Engineer: The target is a DUF1320 domain-containing protein from Sulfitobacter: MTYATVDDLKQTIPNRDLALLTDFDGAGDTVDDSRLEAALRDGTAEVNGMISKVVALPLDNPPDMLRVACRDIAIHRLYANAGRVTETQQKLRDAAMSYLRMIRDGKVSIGDSEGGAEVEASEGAMTIEGPERVFTRDSLRRF

The starting minibinder is: SSSSSSSKKELLELFEKIYEIYLEAFREEAEEAKDDGDYEEFLPNAKNRMEEFDSAFDKALNQ

Folding the sequences together gives this model.
Amino acid sequence: MTYATVDDLKQTIPNRDLALLTDFDGAGDTVDDSRLEAALRDGTAEVNGMISKVVALPLDNPPDMLRVACRDIAIHRLYANAGRVTETQQKLRDAAMSYLRMIRDGKVSIGDSEGGAEVEASEGAMTIEGPERVFTRDSLRRF
Amino acid sequence: SSSSSSSKKELLELFEKIYEIYLEAFREEAEEAKDDGDYEEFLPNAKNRMEEFDSAFDKALNQ
């Protein structure tokens, strides 16, 4: 079981780039799904390595942020395998590791979480209003 | 109670840092994609990546 899937990668990285990253010693025009799966397994191992001391593994219902972290770690692995690591992918891997360290350090709890599906805590409702909208719409318009 | 908000503040600060990394990265990659003629495939994937992060982070805040 991996925290992210091949489909997650294909929705995040253009297929042309995935072909270049997985068929780097051939024509570079076909995506090699087995190399995507291997990168996802590596990302899953890194997530588990970071959180194993503070949560019981395997997780029954992993929160979606572990999918995002695994995805970004796997993307970095794909770039590394092709000898093409970029500053962007390195920064995003480092950010994923920062999230995992927060879990390891006890600052973020995930052991009994259903991903916060229906928590109506007053602080949750009050704190979401600004960042959610800014990140969703404004970031996309700046292109 | 109110004492737990310190960890939530740290998580929000991490979220903002990740947002800035994505924003900077997408601007740089968009310039390269325009030069390579890949911009039309790049933009939908960049939007999906940002939306997945935003949704996942919102759920992490119990929303």

Analyst: All structures and binding effects here are computed, not measured.

Engineer: The first round makes L11M, E16R and L43A. L11 rests against target Y99, M102 and V108, while E16 and L43 graze target F135 and F143, respectively.

Analyst: Predicted affinity holds about level, so the starting design remains the current lead. Methionine keeps target M102 and V108, perhaps enough to substitute for leucine. R16 and A43 make no lasting contact.

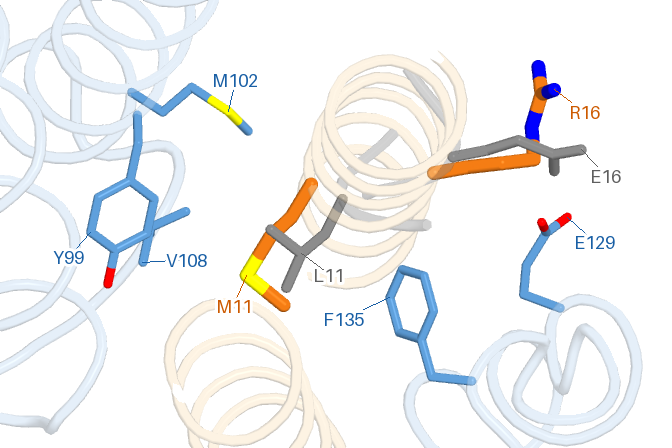
L11M and E16R with target Y99, M102, V108 and F135; old side chains are gray, new ones orange and target residues blue. Here and below, any dashes link polar atoms that lie close in one sampled model; the text goes by what most predictions agree on, which may be fewer bonds.

Engineer: What about E41N with E52D? E41 meets target P14 and hydrogen-bonds to the target's N15 backbone; E52 forms a salt bridge with target R67.

Analyst: The modelled interaction gets stronger, and both edits carry forward. N41 only brushes target P14, but D52 bridges target R67 and R71. The shorter acid may fit better between these arginines, though its effect isn't isolated.

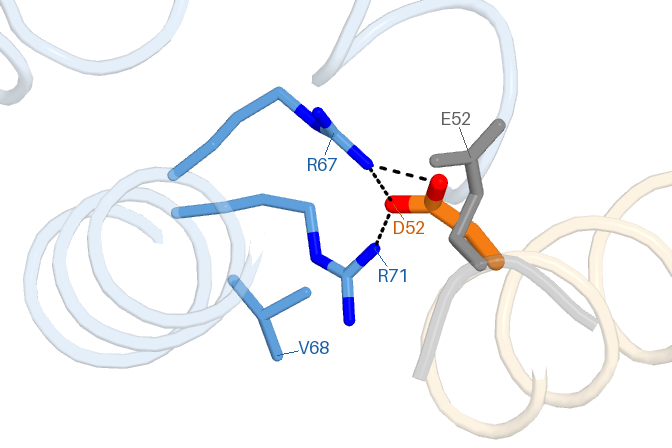
E52D with target R67, V68 and R71.

Engineer: Next come F15I, F53L and A60V. All three old residues touch target M65, A60 only lightly, and F15 also reaches target Y99.

Analyst: Computed binding goes down. V60 settles against target M65, but I15 loses contact and L53 merely skims target V68. The smaller replacements may cover this hydrophobic patch less well than aromatic rings.

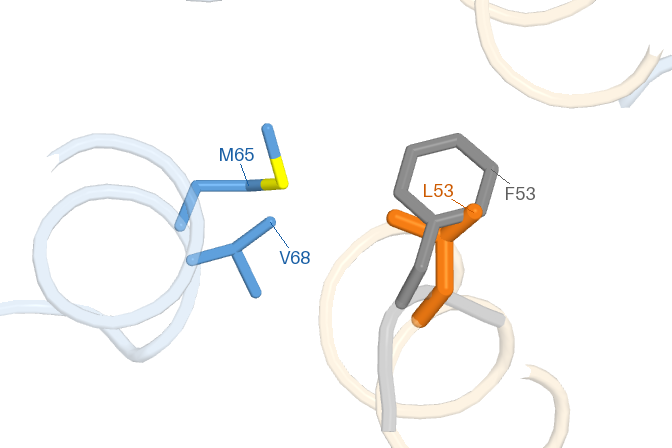
F53L with target M65 and V68.

Engineer: And I18Q, Y22H and R49K? I18 touches target A95. Y22 contacts target L92 and hydrogen-bonds to target R71 and D72. R49's partners include target T12, D72 and Q89.

Analyst: Predicted affinity falls sharply. Q18, H22 and K49 keep target A95, L92 and T12, respectively, but the hydrogen bonds and salt bridge disappear. The shorter side chains at 22 and 49 probably cannot span that polar network.

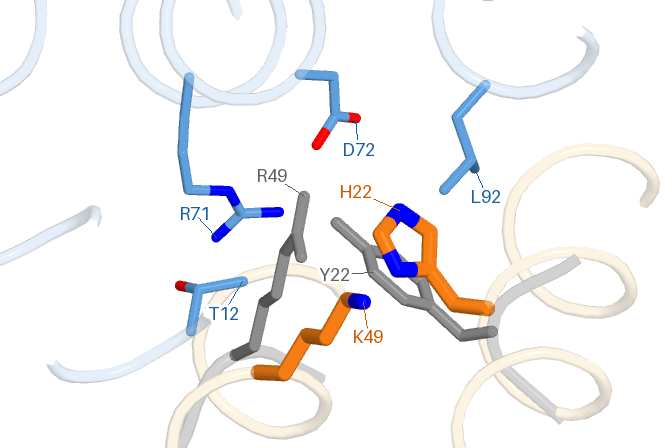
R49K and Y22H with target T12, R71, D72 and L92, the old binder overlaid on the new pose.

Engineer: Suppose F15I is paired with E10V. E10 forms a salt bridge with target K107, and F15 lies against target M65 and Y99.

Analyst: The modelled interaction gets weaker. V10 moves to target M102, and I15 just grazes target R133. Losing the charge pair, the ring's packing or both could be responsible.

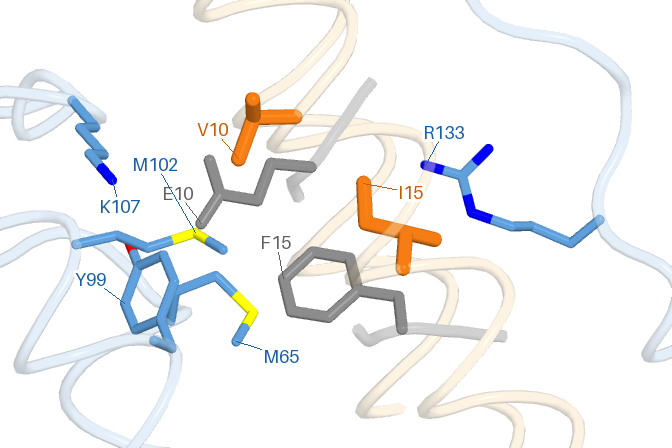
E10V and F15I with target M65, Y99, M102, K107 and R133.

Engineer: How do D38L and Q63E fare? D38 pairs with target R16, while Q63, in a loop, brushes target P63 and S109.

Analyst: That design is predicted to bind worse. L38 hardly reaches target R16, and E63 has no stable partner. Leucine cannot offset arginine's charge, a plausible cost.

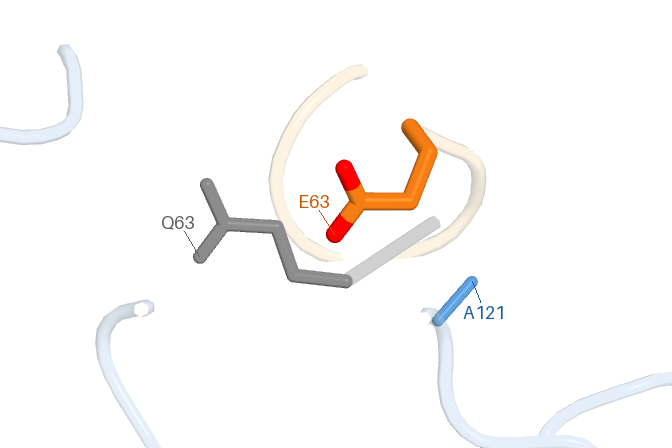
Q63E with target A121, the old binder overlaid on the new pose.

Engineer: Now I21L and F42V. I21 sits against target K91 and L92; F42 lightly touches target P14.

Analyst: Predicted affinity rises, making this the current lead. L21 keeps the same partners, and V42 skims target P14 and R16. As the binder repositions, its N45 hydrogen-bonds to target N15, while its R49 leaves both target D72 and the like-charged R71. The gain may come from this overall fit.

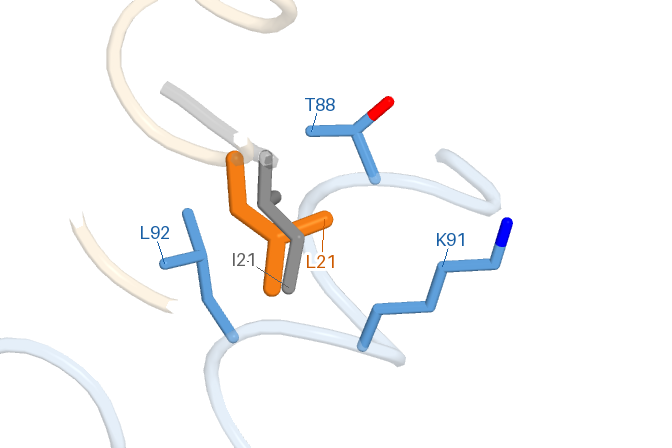
I21L with target T88, K91 and L92.

Engineer: What happens with S2N and K59E? S2 has no regular partner, and K59 makes a salt bridge with target D64.

Analyst: Computed binding drops. N2 stays unengaged. E59 touches target P63 and hydrogen-bonds to the target's D64 backbone, but puts acid beside acid, likely replacing attraction with repulsion.

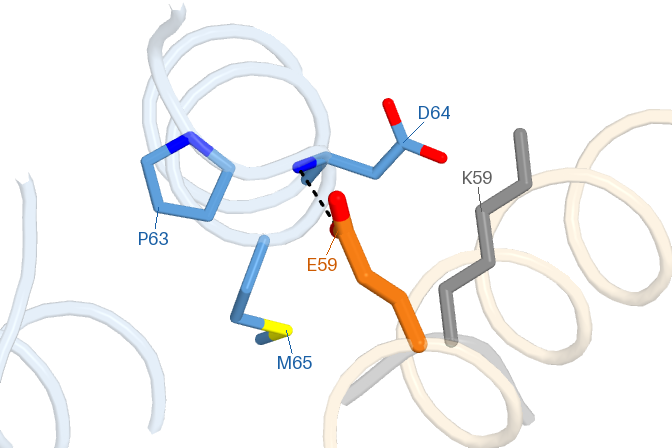
K59E with target P63, D64 and M65.

Engineer: Take L23K with R49K. L23 grazes target L140; R49 lies against target T12 and hydrogen-bonds to its backbone.

Analyst: The pair weakens the modelled interaction. K23 makes no lasting contact, and K49 touches target T12 without the hydrogen bond. Lysine preserves the charge, so arginine's reach and bonding geometry may be what matters.

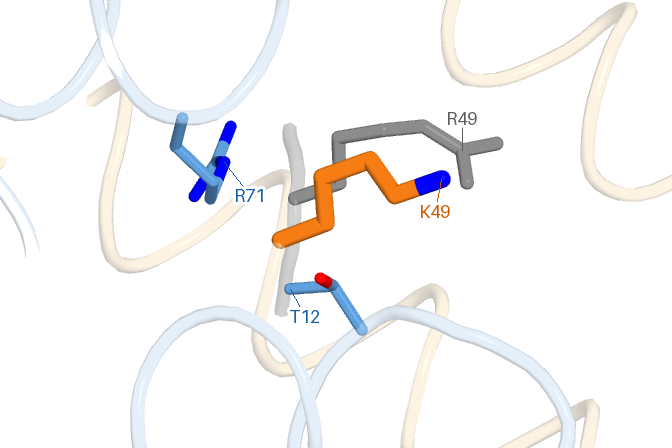
R49K with target T12 and R71.

Engineer: And I18L with R49N, changing the residues against target A95 and T12, respectively?

Analyst: This version is predicted to bind far worse. L18 retains target A95, and N49 even hydrogen-bonds to target T12. However, binder N45 loses its hold on target Q11, T12 and I13, suggesting that the edits unsettle the neighboring interface.

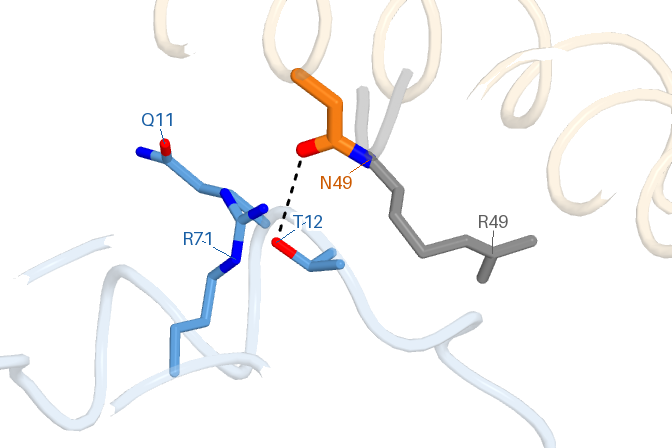
R49N with target Q11, T12 and R71.

Engineer: The next round has E16I and N45D. E16 touches target F135. N45 lies along target Q11 to P14, hydrogen-bonding to target N15 and the backbone of target K10 and I13.

Analyst: Computed binding goes down steeply. I16 loses contact, and D45 keeps only target T12. Asparagine's amide can donate hydrogen bonds to backbone carbonyls, whereas charged aspartate cannot, which likely explains much of the loss.

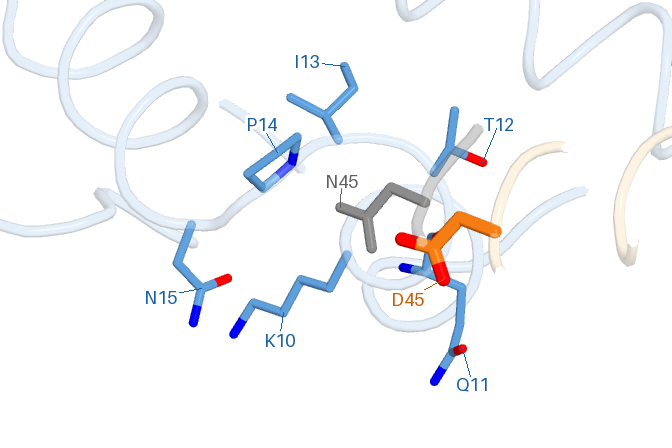
N45D with target K10 through N15.

Engineer: What of F15V and V42D? F15 contacts target M65 and Y99, while V42 skims target P14 and R16.

Analyst: Predicted affinity hardly moves, so neither is kept. V15 only brushes target M102, but D42 gains a salt bridge with target R16. That may offset the lost packing, or the ring may be dispensable.

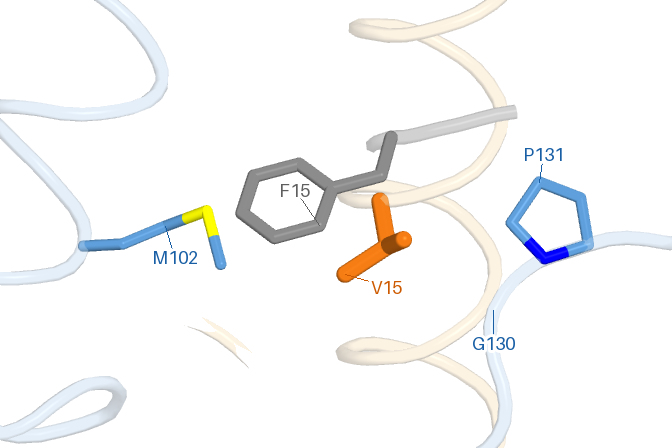
F15V with target M102, G130 and P131, the old binder overlaid on the new pose.

Engineer: Consider S7A and Y19K. S7 touches target K107, and Y19 leans on target F135.

Analyst: The modelled interaction is about as strong, and the current lead stands. A7 still meets target K107, while K19 has no stable partner. Neither serine's hydroxyl nor that aromatic contact appears essential.

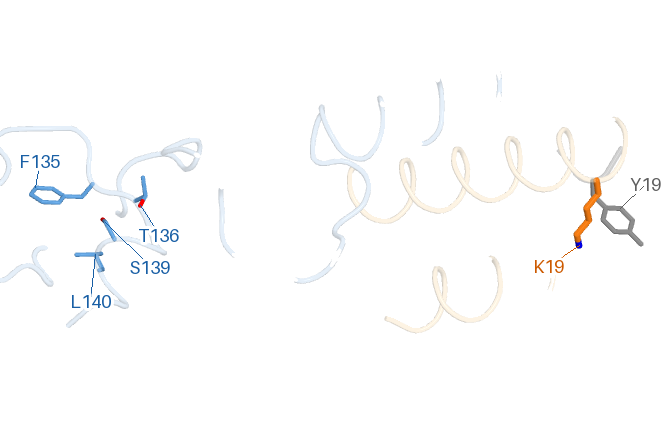
Y19K with target F135, T136, S139 and L140.

Engineer: How about E10I, L12F and D36N? E10 and D36 pair with target K107 and R16, respectively; L12 grazes target E132.

Analyst: Computed binding stays roughly the same, and none carries forward. Both salt bridges go, but I10 meets target M102 and F12 meets target P131. Hydrophobic contact may compensate, although it doesn't rescue the earlier design with E10V.

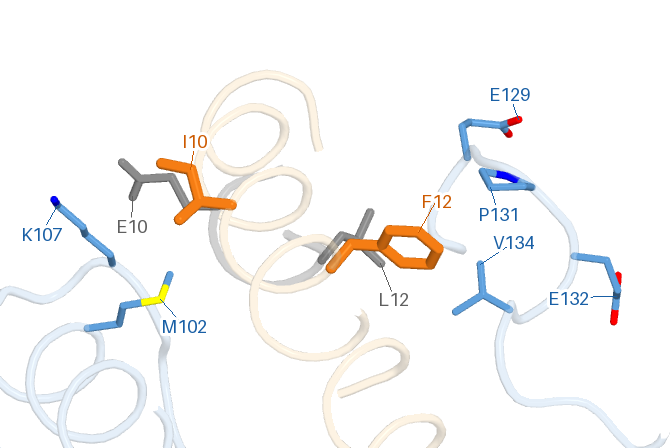
L12F and E10I with target M102, K107, P131 and E132.

Engineer: Then Y22D with F57Y? Y22 hydrogen-bonds to target R71 and D72 and rests against target L92; F57 touches target F135.

Analyst: There is a large fall in predicted affinity. D22 scarcely reaches target L92, and Y57 switches to target R133. Like histidine, aspartate loses the hydrogen bonds, suggesting that tyrosine's long ring and hydroxyl suit this site.

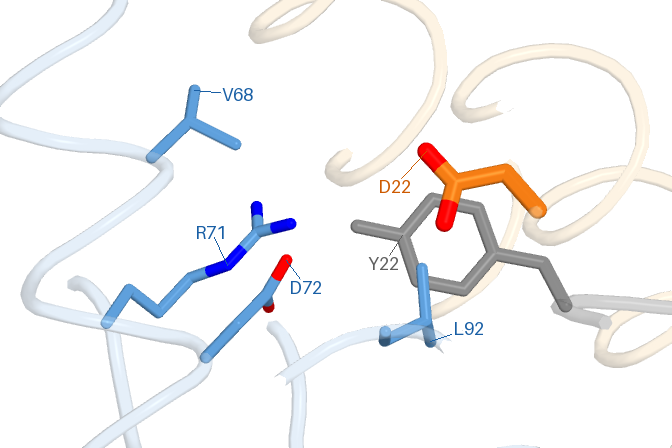
Y22D with target V68, R71, D72 and L92.

Engineer: Next are K47E and K59I. K47 lies against target L140, and K59 pairs with target D64.

Analyst: The result is predicted to bind worse. E47 gains a salt bridge with target R141, but I59 only skims target D64. Both replacements at 59 sacrifice that charge pair, a plausible shared cause.

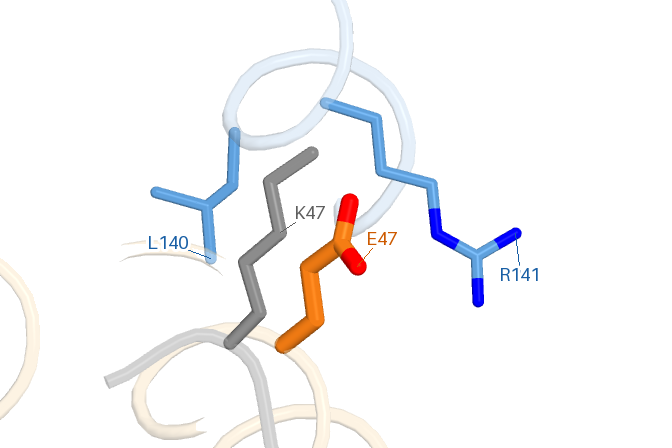
K47E with target L140 and R141.

Engineer: What do S3M, E24Q and A25L do? S3 has no regular partner. E24 touches target T88, which A25 only grazes.

Analyst: The modelled interaction gets stronger, and all three are kept. M3 brushes target K107, Q24 retains target T88, and L25 now sits firmly against that threonine. Leucine may fill space that alanine leaves open, though the edits aren't tested separately.

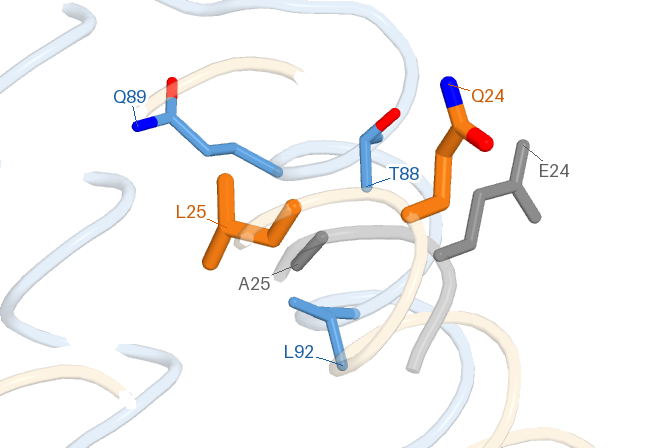
A25L and E24Q with target T88, Q89 and L92.

Engineer: Which design is best overall?

Analyst: This last one, which is predicted to bind far better than the start: SSMSSSSKKELLELFEKIYELYLQLFREEAEEAKDDGDYENVLPNAKNRMEDFDSAFDKALNQ

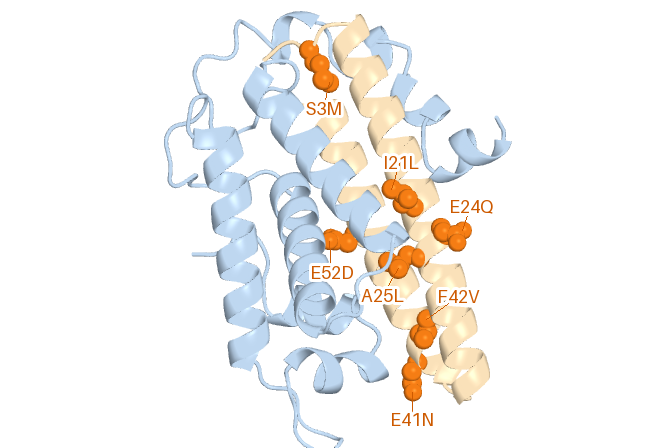
The final complex, with the target pale blue, the binder pale orange and side chains that differ from the start as orange spheres.

Engineer: So what does this target want from a binder?

Analyst: On the binder's first helix, the predictions favor hydrophobic side chains at 11, 14, 18, 21 and 25, along the target's face from T88 to M102. They also favor tyrosine at 22, reaching target R71 and D72.

On the second helix, they favor N45 and R49 for hydrogen bonds to the target's backbone around T12 and I13, and F53 against target M65. Charges should complement the target: D52 facing its R67 and R71, K59 facing its D64, and acids near its R16.

The changes to avoid are shortening binder Y22 or R49, making N45 acidic and removing K59's positive charge. Because edits always come in groups, each of these preferences remains an inference.